# Two helices against a lysine-rich strand and its loops

## The chemical problem

The target is BAG family molecular chaperone regulator 1 from Malacalcyonacea, possibly a single domain of it. The site offers a binder three kinds of surface. A strand presents the hydrophobic side chains of M82 and I84, with I57 nearby. Lysines, among them K21, K55, K59 and K80, surround this patch with positive charge. Loops at G18-P19 and K59-S62 expose backbone and little side chain. A binder must therefore bury greasy surface, answer the lysines with acids, and satisfy loop polar groups.

Target sequence: MAVTNETPATLDLIINHGPQKHAITLHANSSGVFTVQSLAEYVEEQFGVPPKSQKLIHKGKSLQEFSAKLSSYGIKSGSKIMLIGSKYALDEDPNNKQLSKIDDSVDEQQRQLGILLREFDGIKQGYLEEKLALESVNKLIKKTKGIIEENMKMIEFVDSLEIGVLLKRRRKNLVIKMQSYIDKADKFIEALNKYSQNDG

The binder is an 86-residue minibinder that meets the site with two helices, called helix 1 and helix 2 below.

Starting binder sequence: MREELERQIEELERLIKEVTALAQEVSALDDEAEGVEDGELRRRLQKANEKIMDRLYRIDDALNYKLYKVRRALEKVEEEERAEAS

The predicted pose of the binder on its target:
Amino acid sequence: MAVTNETPATLDLIINHGPQKHAITLHANSSGVFTVQSLAEYVEEQFGVPPKSQKLIHKGKSLQEFSAKLSSYGIKSGSKIMLIGSKYALDEDPNNKQLSKIDDSVDEQQRQLGILLREFDGIKQGYLEEKLALESVNKLIKKTKGIIEENMKMIEFVDSLEIGVLLKRRRKNLVIKMQSYIDKADKFIEALNKYSQNDG
Amino acid sequence: MREELERQIEELERLIKEVTALAQEVSALDDEAEGVEDGELRRRLQKANEKIMDRLYRIDDALNYKLYKVRRALEKVEEEERAEAS
């Protein structure tokens, strides 16, 4: 049906969330209908309540089927929907903030390692005399070992965090990332050591 | 230990389902109250329903917060068990 092609259809609802009443306006989806999914996404965006935590109730019935039309529950403009569910935002979790800070630090350490790799490429071009080249390689070894040590400390810190099930995957992925960078840095140290032996 | 934490999770999930069921009943009562012709009685019924829903909202919030904390504790126990098993 082409009932929505000229102007977007809207649905005005009142959301009762705890002691507060919120007047909202939904827009029809691409098929010209209003679904439970449409409402759940709006609630998540506007009130910060994830769909799994949402209990949307109209005239004694929970809105359980995401694909169902709101009209199949008798919902029309002016209808009241009760919302039970609290904002439990991961972004405000102290542990999630710490994981974010560590992730930023890991990215910075990777950037620093890239700089050291490019410096070694320059040394290999042979423009420095042997004594200066070896002195520069020794500095790169020291800096790279520092990167490895910092990543190891960050792994210990992240493993010590008291986190819940919602952050478990994030912690695992971050540890894997740090381990990958340690492996890369170890290989770089092997290359630096080989250069020192062969050039001398 | 693990077994006690798992028992607590099951109990909290059951209680949250009961809160949801009560919220459905209050929603149905609120709908019936809208049909009451006596305006003073209607407003009194609606006010009572609002108070009950506010209490259910706070109870649901407290139960979900406790559930989150118990799930975090269980995850830590599971991590310690993996580390010991090597």

The structures and binding effects described here are computed estimates, and only experiments could confirm them. Each candidate is compared with the incumbent, which is at first the starting design.

## The loops at K59-G60 and G18-P19

The first candidate carries A28L on helix 1 and E79W on helix 2. Seemingly, its predicted affinity for the target is about the same as that of the incumbent, which stays. A28 only grazes the target's K59 and G60, whereas L28 rests more fully against both. Residue 79 has no steady contact in either form. The added leucine surface probably covers too little to matter.

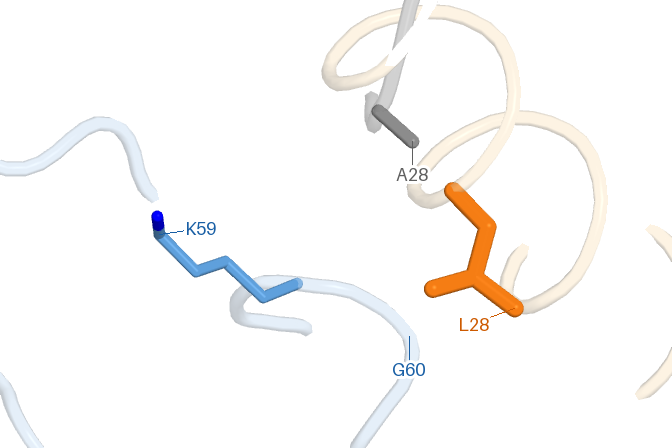
Close-up of A28L beside target residues K59 and G60, with the old side chain in gray, the new one in orange and the target's residues in blue. In every panel, a dashed line is a polar contact in that particular model; some don't hold up in repeat predictions, and the text doesn't count them.

The next candidate combines D54H and E79V, both on helix 2. Against the target, it is predicted to perform on par with the incumbent, which is retained. D54 has slight contact with G18 and P19 of the target; H54 sits more firmly against P19. V79, like E79, reaches nothing steadily. The gain at P19 is perhaps too small to register.

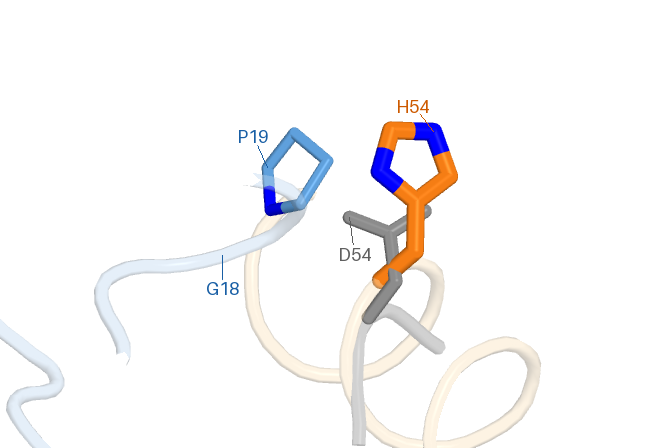
Close-up of D54H beside target residues G18 and P19.

R72W and K76R follow, further along helix 2. Applied to the incumbent, the pair is predicted to be roughly binding-neutral, and neither mutation is kept. Neither residue has a steady target contact before or after the change, which probably explains the small effect.

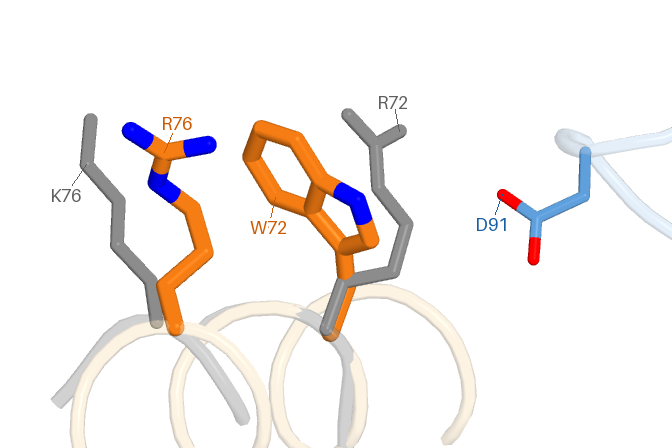
Close-up of R72W and K76R, with target residue D91 drawn and the old binder laid onto the new pose.

## K80 and the strand at M82-I84

On helix 1, A23K is paired with E34H. Seemingly, the candidate's predicted affinity is far lower than the incumbent's, so both mutations are dropped. In the incumbent, A23 lightly touches I57, M82 and I84, while E34 forms a salt bridge with the target's K80. The model gives no reliable placement for the candidate, so its new contacts cannot be read. One plausible cause is charge: the pair adds a lysine and removes an acid on a surface already rich in lysine.

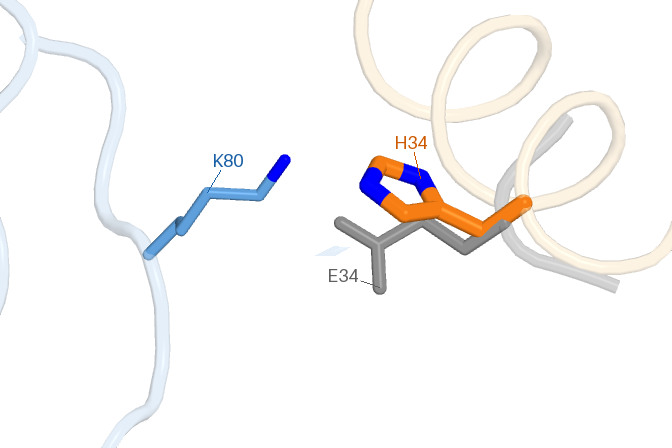
Close-up of E34H beside target residue K80, with the variant laid onto the earlier design's pose.

The next candidate carries M53F and N64A on helix 2. Against the target, it is predicted to perform better than the incumbent; it becomes the new incumbent, and both mutations are carried forward. M53 lies against M82 and I84. F53 keeps these contacts and adds N16 and G18, and Y57 now also meets P19. Residue 64 exchanges a slight touch on K55 for slight touches on S86 and Y88, and D61 loses its hydrogen bond to S86. The broader contact of the aromatic ring may account for the gain, though N64A is not tested separately.

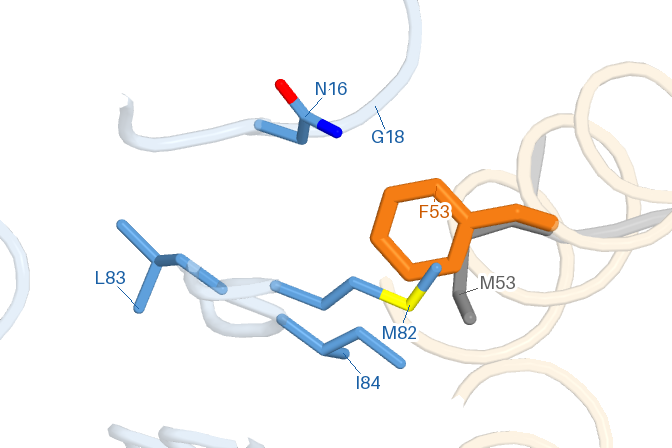
Close-up of M53F beside target residues N16, G18, M82, L83 and I84.

Four mutations come next: D31E on helix 1, with E50R, F53W and Y57W on helix 2. Applied to the incumbent, the set is predicted to disfavor binding strongly, and it is rejected. The binder adopts a different pose. E31 leaves K59 to pair with K55 and hydrogen-bond to the target's Q64. R50 gives up the salt bridge of E50 with K21 and lies near K59, a like charge. W53 moves to I57, K59 and G60, and W57 to N16, K80, I81 and M82. The bulk of two tryptophans may force the shift, but the four effects cannot be separated.

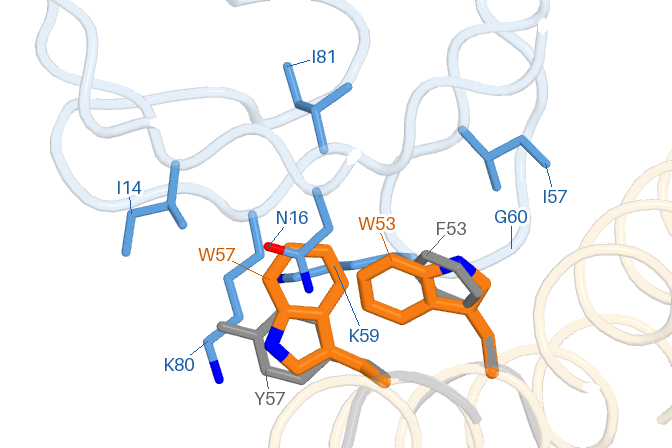
Close-up of F53W and Y57W among target residues I14, N16, I57, K59, G60, K80 and I81, with the old binder laid onto the new pose.

## Polar and charged anchors around the patch

The following candidate joins S27A, A28L and D31E on helix 1 to E50Q on helix 2. Seemingly, its predicted affinity is far lower than the incumbent's, which remains in place. S27 hydrogen-bonds to the backbone of K59 and G60 and touches M82; A27 keeps only M82. L28 gains contact with K59 and G60, and E31 adds a salt bridge to K59. Q50 replaces the salt bridge to K21 with hydrogen bonds to N16 and the backbone of G18. The losses at 27 and 50 possibly outweigh the gains, though the combination does not show which matters more.

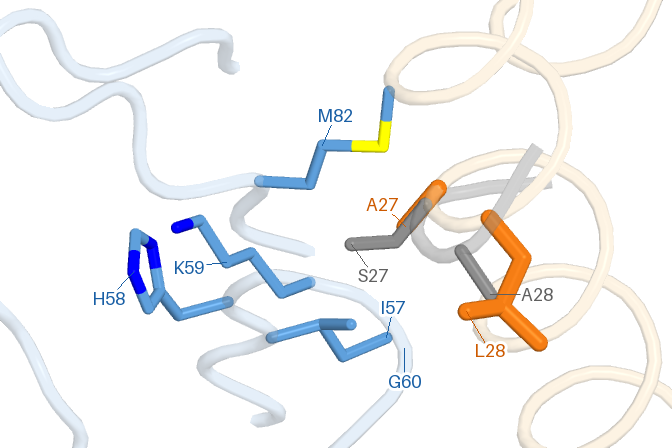
Close-up of S27A and A28L beside target residues I57, H58, K59, G60 and M82.

E50T, D54E, D60G and Y68L all fall on helix 2. Against the target, this candidate is predicted to perform far worse than the incumbent, and nothing is carried forward. Before the change, E50 pairs with K21, D60 pairs with K55 and touches I84, D54 meets P19, and Y68 contacts Y88 and E92 with a hydrogen bond to E92. No trustworthy pose emerges afterwards. Losing two acids that face lysines is a likely contributor, but the mutations are not isolated.

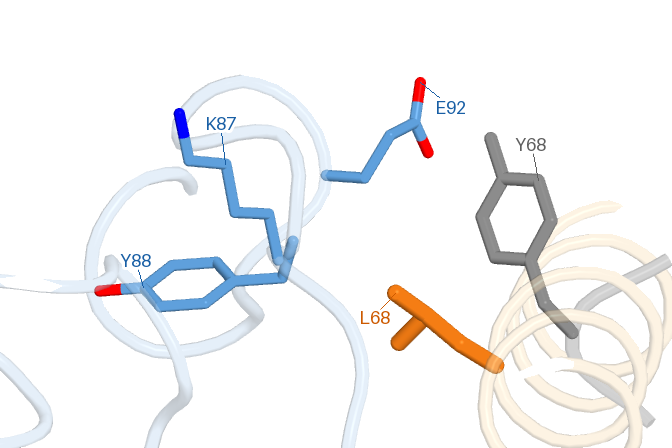
Close-up of Y68L beside target residues K87, Y88 and E92.

The next set is E34F on helix 1 with Y57D, Y65W and Y68K on helix 2. Applied to the incumbent, it is predicted to disfavor binding by a large margin, and the incumbent stands. E34 bridges to K80, Y57 covers H17, G18 and P19, Y65 grazes Y88, and Y68 engages Y88 and E92. The candidate's own placement is again too uncertain to interpret. Exchanging the K80 acid for a neutral ring may contribute, alongside the other three changes.

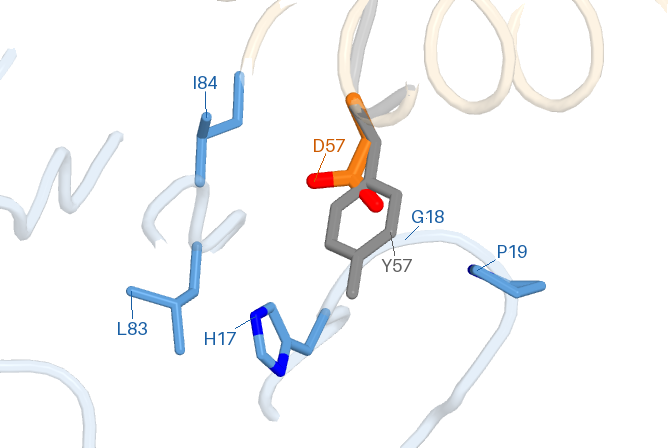
Close-up of Y57D beside target residues H17, G18, P19, L83 and I84, with the variant laid onto the earlier design's pose.

## The aromatic pair on helix 2

F53M, Y57F, A64I and Y65L are tried together on helix 2. Seemingly, the predicted affinity is lower than the incumbent's, and the set is discarded. M53 retains M82 but loses N16, G18 and I84; F57 keeps H17 and G18 but loses P19. I64 lies against S86, and L65 still only skims Y88. Elsewhere, D31 gains a salt bridge with K59 and D61 a hydrogen bond to S86. The reduced contact at 53 and 57 may outweigh these polar gains.

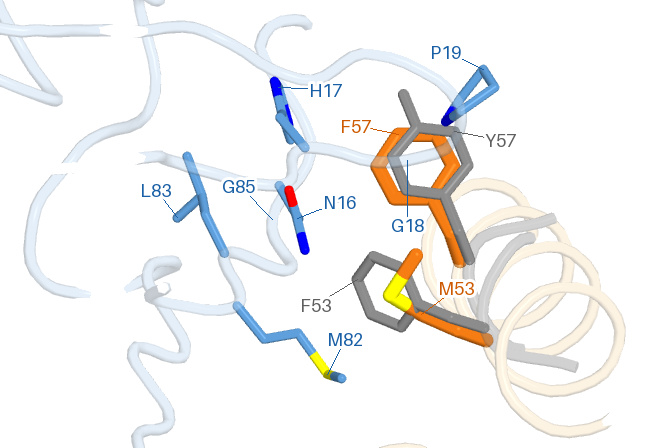
Close-up of Y57F and F53M beside target residues N16, H17, G18, P19, M82, L83 and G85.

Next come S27A and D30E on helix 1 with F53Y and A64G on helix 2. Against the target, the candidate is predicted to perform far worse than the incumbent, which is unchanged. A27 loses the hydrogen bonds to K59 and G60, and E30 exchanges the salt bridge of D30 with K80 for slight contacts. Y53 hydrogen-bonds to the backbone of N16, G18 and L83 and keeps G18, M82 and I84, while D60 gains a bond to the backbone of G85. G64 touches S86 and Y88 as slightly as A64 did, and Y57 leaves P19. The weakened polar contacts on helix 1 perhaps dominate, but the new bonds make the size of the loss hard to explain.

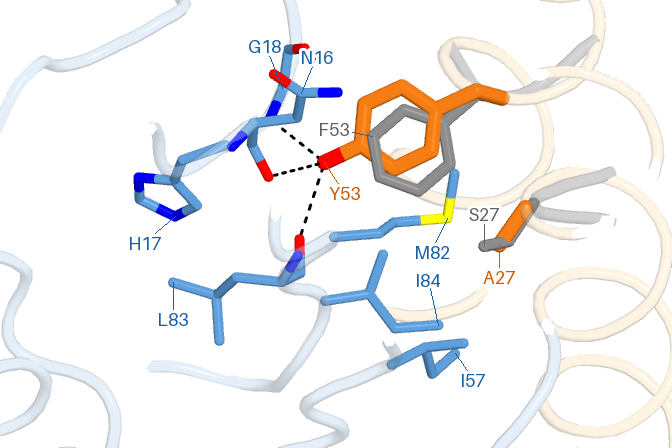
Close-up of F53Y and S27A among target residues N16, H17, G18, I57, M82, L83 and I84, with the old binder laid onto the new pose.

## The K59-S62 loop from helix 1

S27E and E34Q are both on helix 1. Applied to the incumbent, they are predicted to disfavor binding strongly, and neither is adopted. E27 keeps the hydrogen bonds to the backbone of K59 and G60 and touches I57, H58, K59 and M82. Q34 merely brushes K80, without the salt bridge of E34. D31 loses K59, and F53 loses N16. The missing charge pair at K80 is one probable cause; the contacts of E27 alone would not suggest so large a drop.

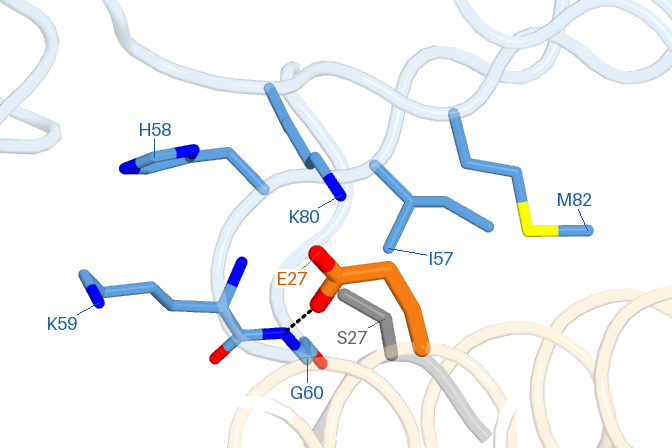
Close-up of S27E beside target residues I57, H58, K59, G60, K80 and M82.

The next candidate replaces two polar residues of helix 1 through Q24L and S27F. Seemingly, its predicted affinity is far lower than the incumbent's, and the incumbent is kept. Q24 lies against I57 and G60 and hydrogen-bonds to S62, while S27 bonds to the backbone of K59 and G60. The candidate has no dependable pose. Neither new side chain can form hydrogen bonds, a likely handicap at this loop.

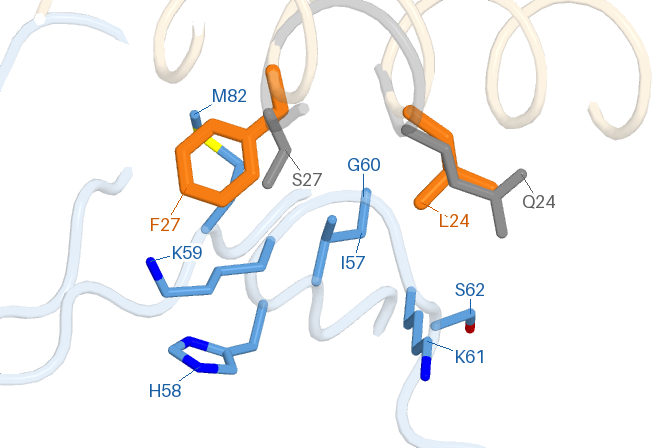
Close-up of S27F and Q24L beside target residues I57, H58, K59, G60, K61, S62 and M82.

Q24F and S27A alter the same two positions. Against the target, this candidate is also predicted to perform far worse than the incumbent, and both mutations are abandoned. The contacts at stake are those just described, and the placement is once more unreliable. Here too both polar side chains are gone, which fits the same inference without dividing the loss between them.

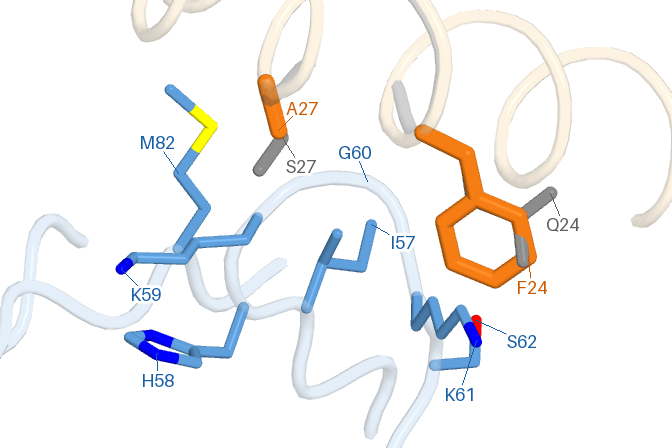
Close-up of Q24F and S27A beside target residues I57, H58, K59, G60, K61, S62 and M82, with the variant laid onto the earlier design's pose.

## K21, P19 and the helix at Y88-E92

D31L on helix 1 is now paired with E50D on helix 2. Applied to the incumbent, the pair is predicted to disfavor binding, and it is not retained. L31 still rests against K59, and D50 preserves the salt bridge with K21. Since that bridge survives, the lost negative charge beside K59 is the likelier cause.

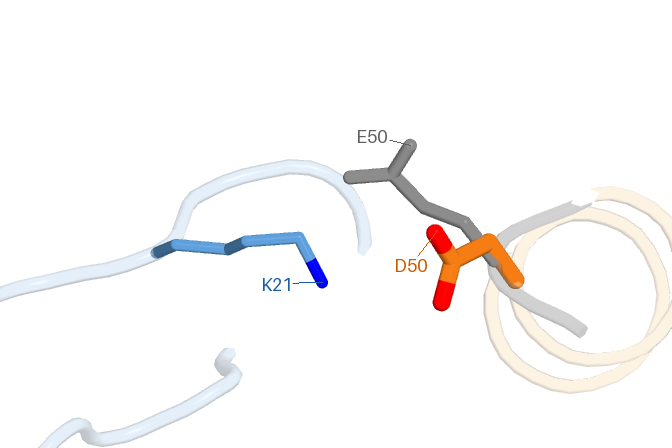
Close-up of E50D beside target residue K21.

T20V on helix 1 joins E50D, D54A and Y68L on helix 2. Seemingly, the candidate's predicted affinity is higher than the incumbent's; it takes over as incumbent with all four mutations. V20 still covers K55, D50 still pairs with K21, and A54 still meets P19. L68 keeps E92 but loses Y88 and the hydrogen bond. V26 now touches M82, and D61 regains its bond to S86. These two gains may help, but no single mutation can be credited.

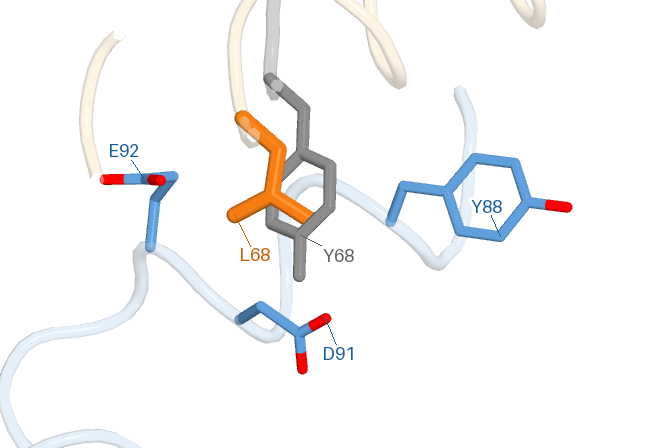
Close-up of Y68L beside target residues Y88, D91 and E92.

D31E on helix 1 and Y57L on helix 2 are then applied. Against the target, the candidate is predicted to perform about on par with the incumbent, which stays. E31 maintains contact with K59. L57 keeps H17 and exchanges G18 and P19 for I84, while F53 loses G18. Leucine remains hydrophobic, so the exchange may roughly balance.

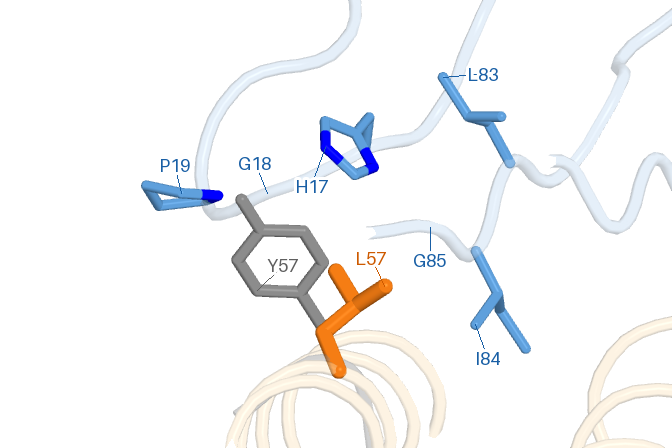
Close-up of Y57L beside target residues H17, G18, P19, L83, I84 and G85.

## The resulting interface

The best design overall is the incumbent carrying T20V, E50D, M53F, D54A, N64A and Y68L. It is predicted to bind far better than the starting design, with a confidently modelled interface.

Final binder sequence: MREELERQIEELERLIKEVVALAQEVSALDDEAEGVEDGELRRRLQKANDKIFARLYRIDDALAYKLLKVRRALEKVEEEERAEAS

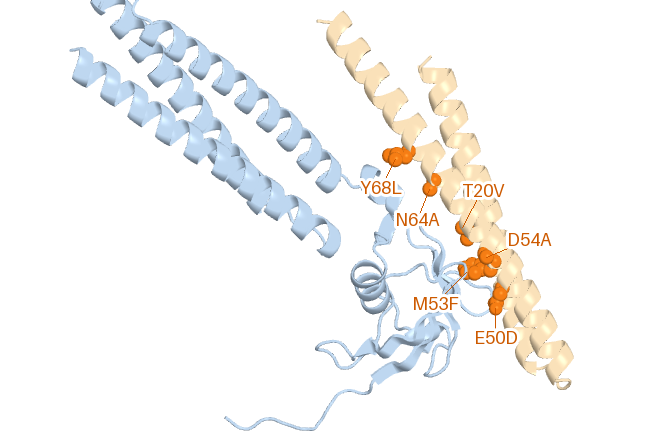
The whole final complex, with the target in pale blue, the binder in pale orange and the side chains that differ from the start as orange spheres.

## What this target wants from a binder

The predictions favor a hydrophobic center framed by acids. At position 53, phenylalanine suits the surface formed by N16, G18, M82 and I84; methionine, tryptophan and tyrosine appear there only in weaker candidates, always with other mutations. Position 57 favors a hydrophobic side chain: tyrosine serves well, and leucine is tolerated alongside D31E.

Around this center, the predictions favor acids facing lysines: D30 and E34 toward K80, D50 toward K21, and D60 toward K55. At position 50 either acid is acceptable, whereas arginine, glutamine and threonine occur only in much weaker sets. Every replacement of E34 likewise coincides with a large loss. Position 31 tolerates aspartate or glutamate near K59, while leucine looks unfavorable.

On helix 1, Q24 and S27 are best left as they are. They supply hydrogen bonds to the K59-S62 loop, and each replacement tried belongs to a much weaker candidate, although never alone. At the edges there is more freedom: position 54 accepts aspartate, histidine or alanine near P19, and L68 is compatible with the best design.

The combinations to avoid are those that strip acids from the lysines, replace the polar pair on helix 1 with greasy side chains, or crowd the center with tryptophan. Because most mutations are tested in groups, these preferences are better supported as patterns than as the effects of single residues.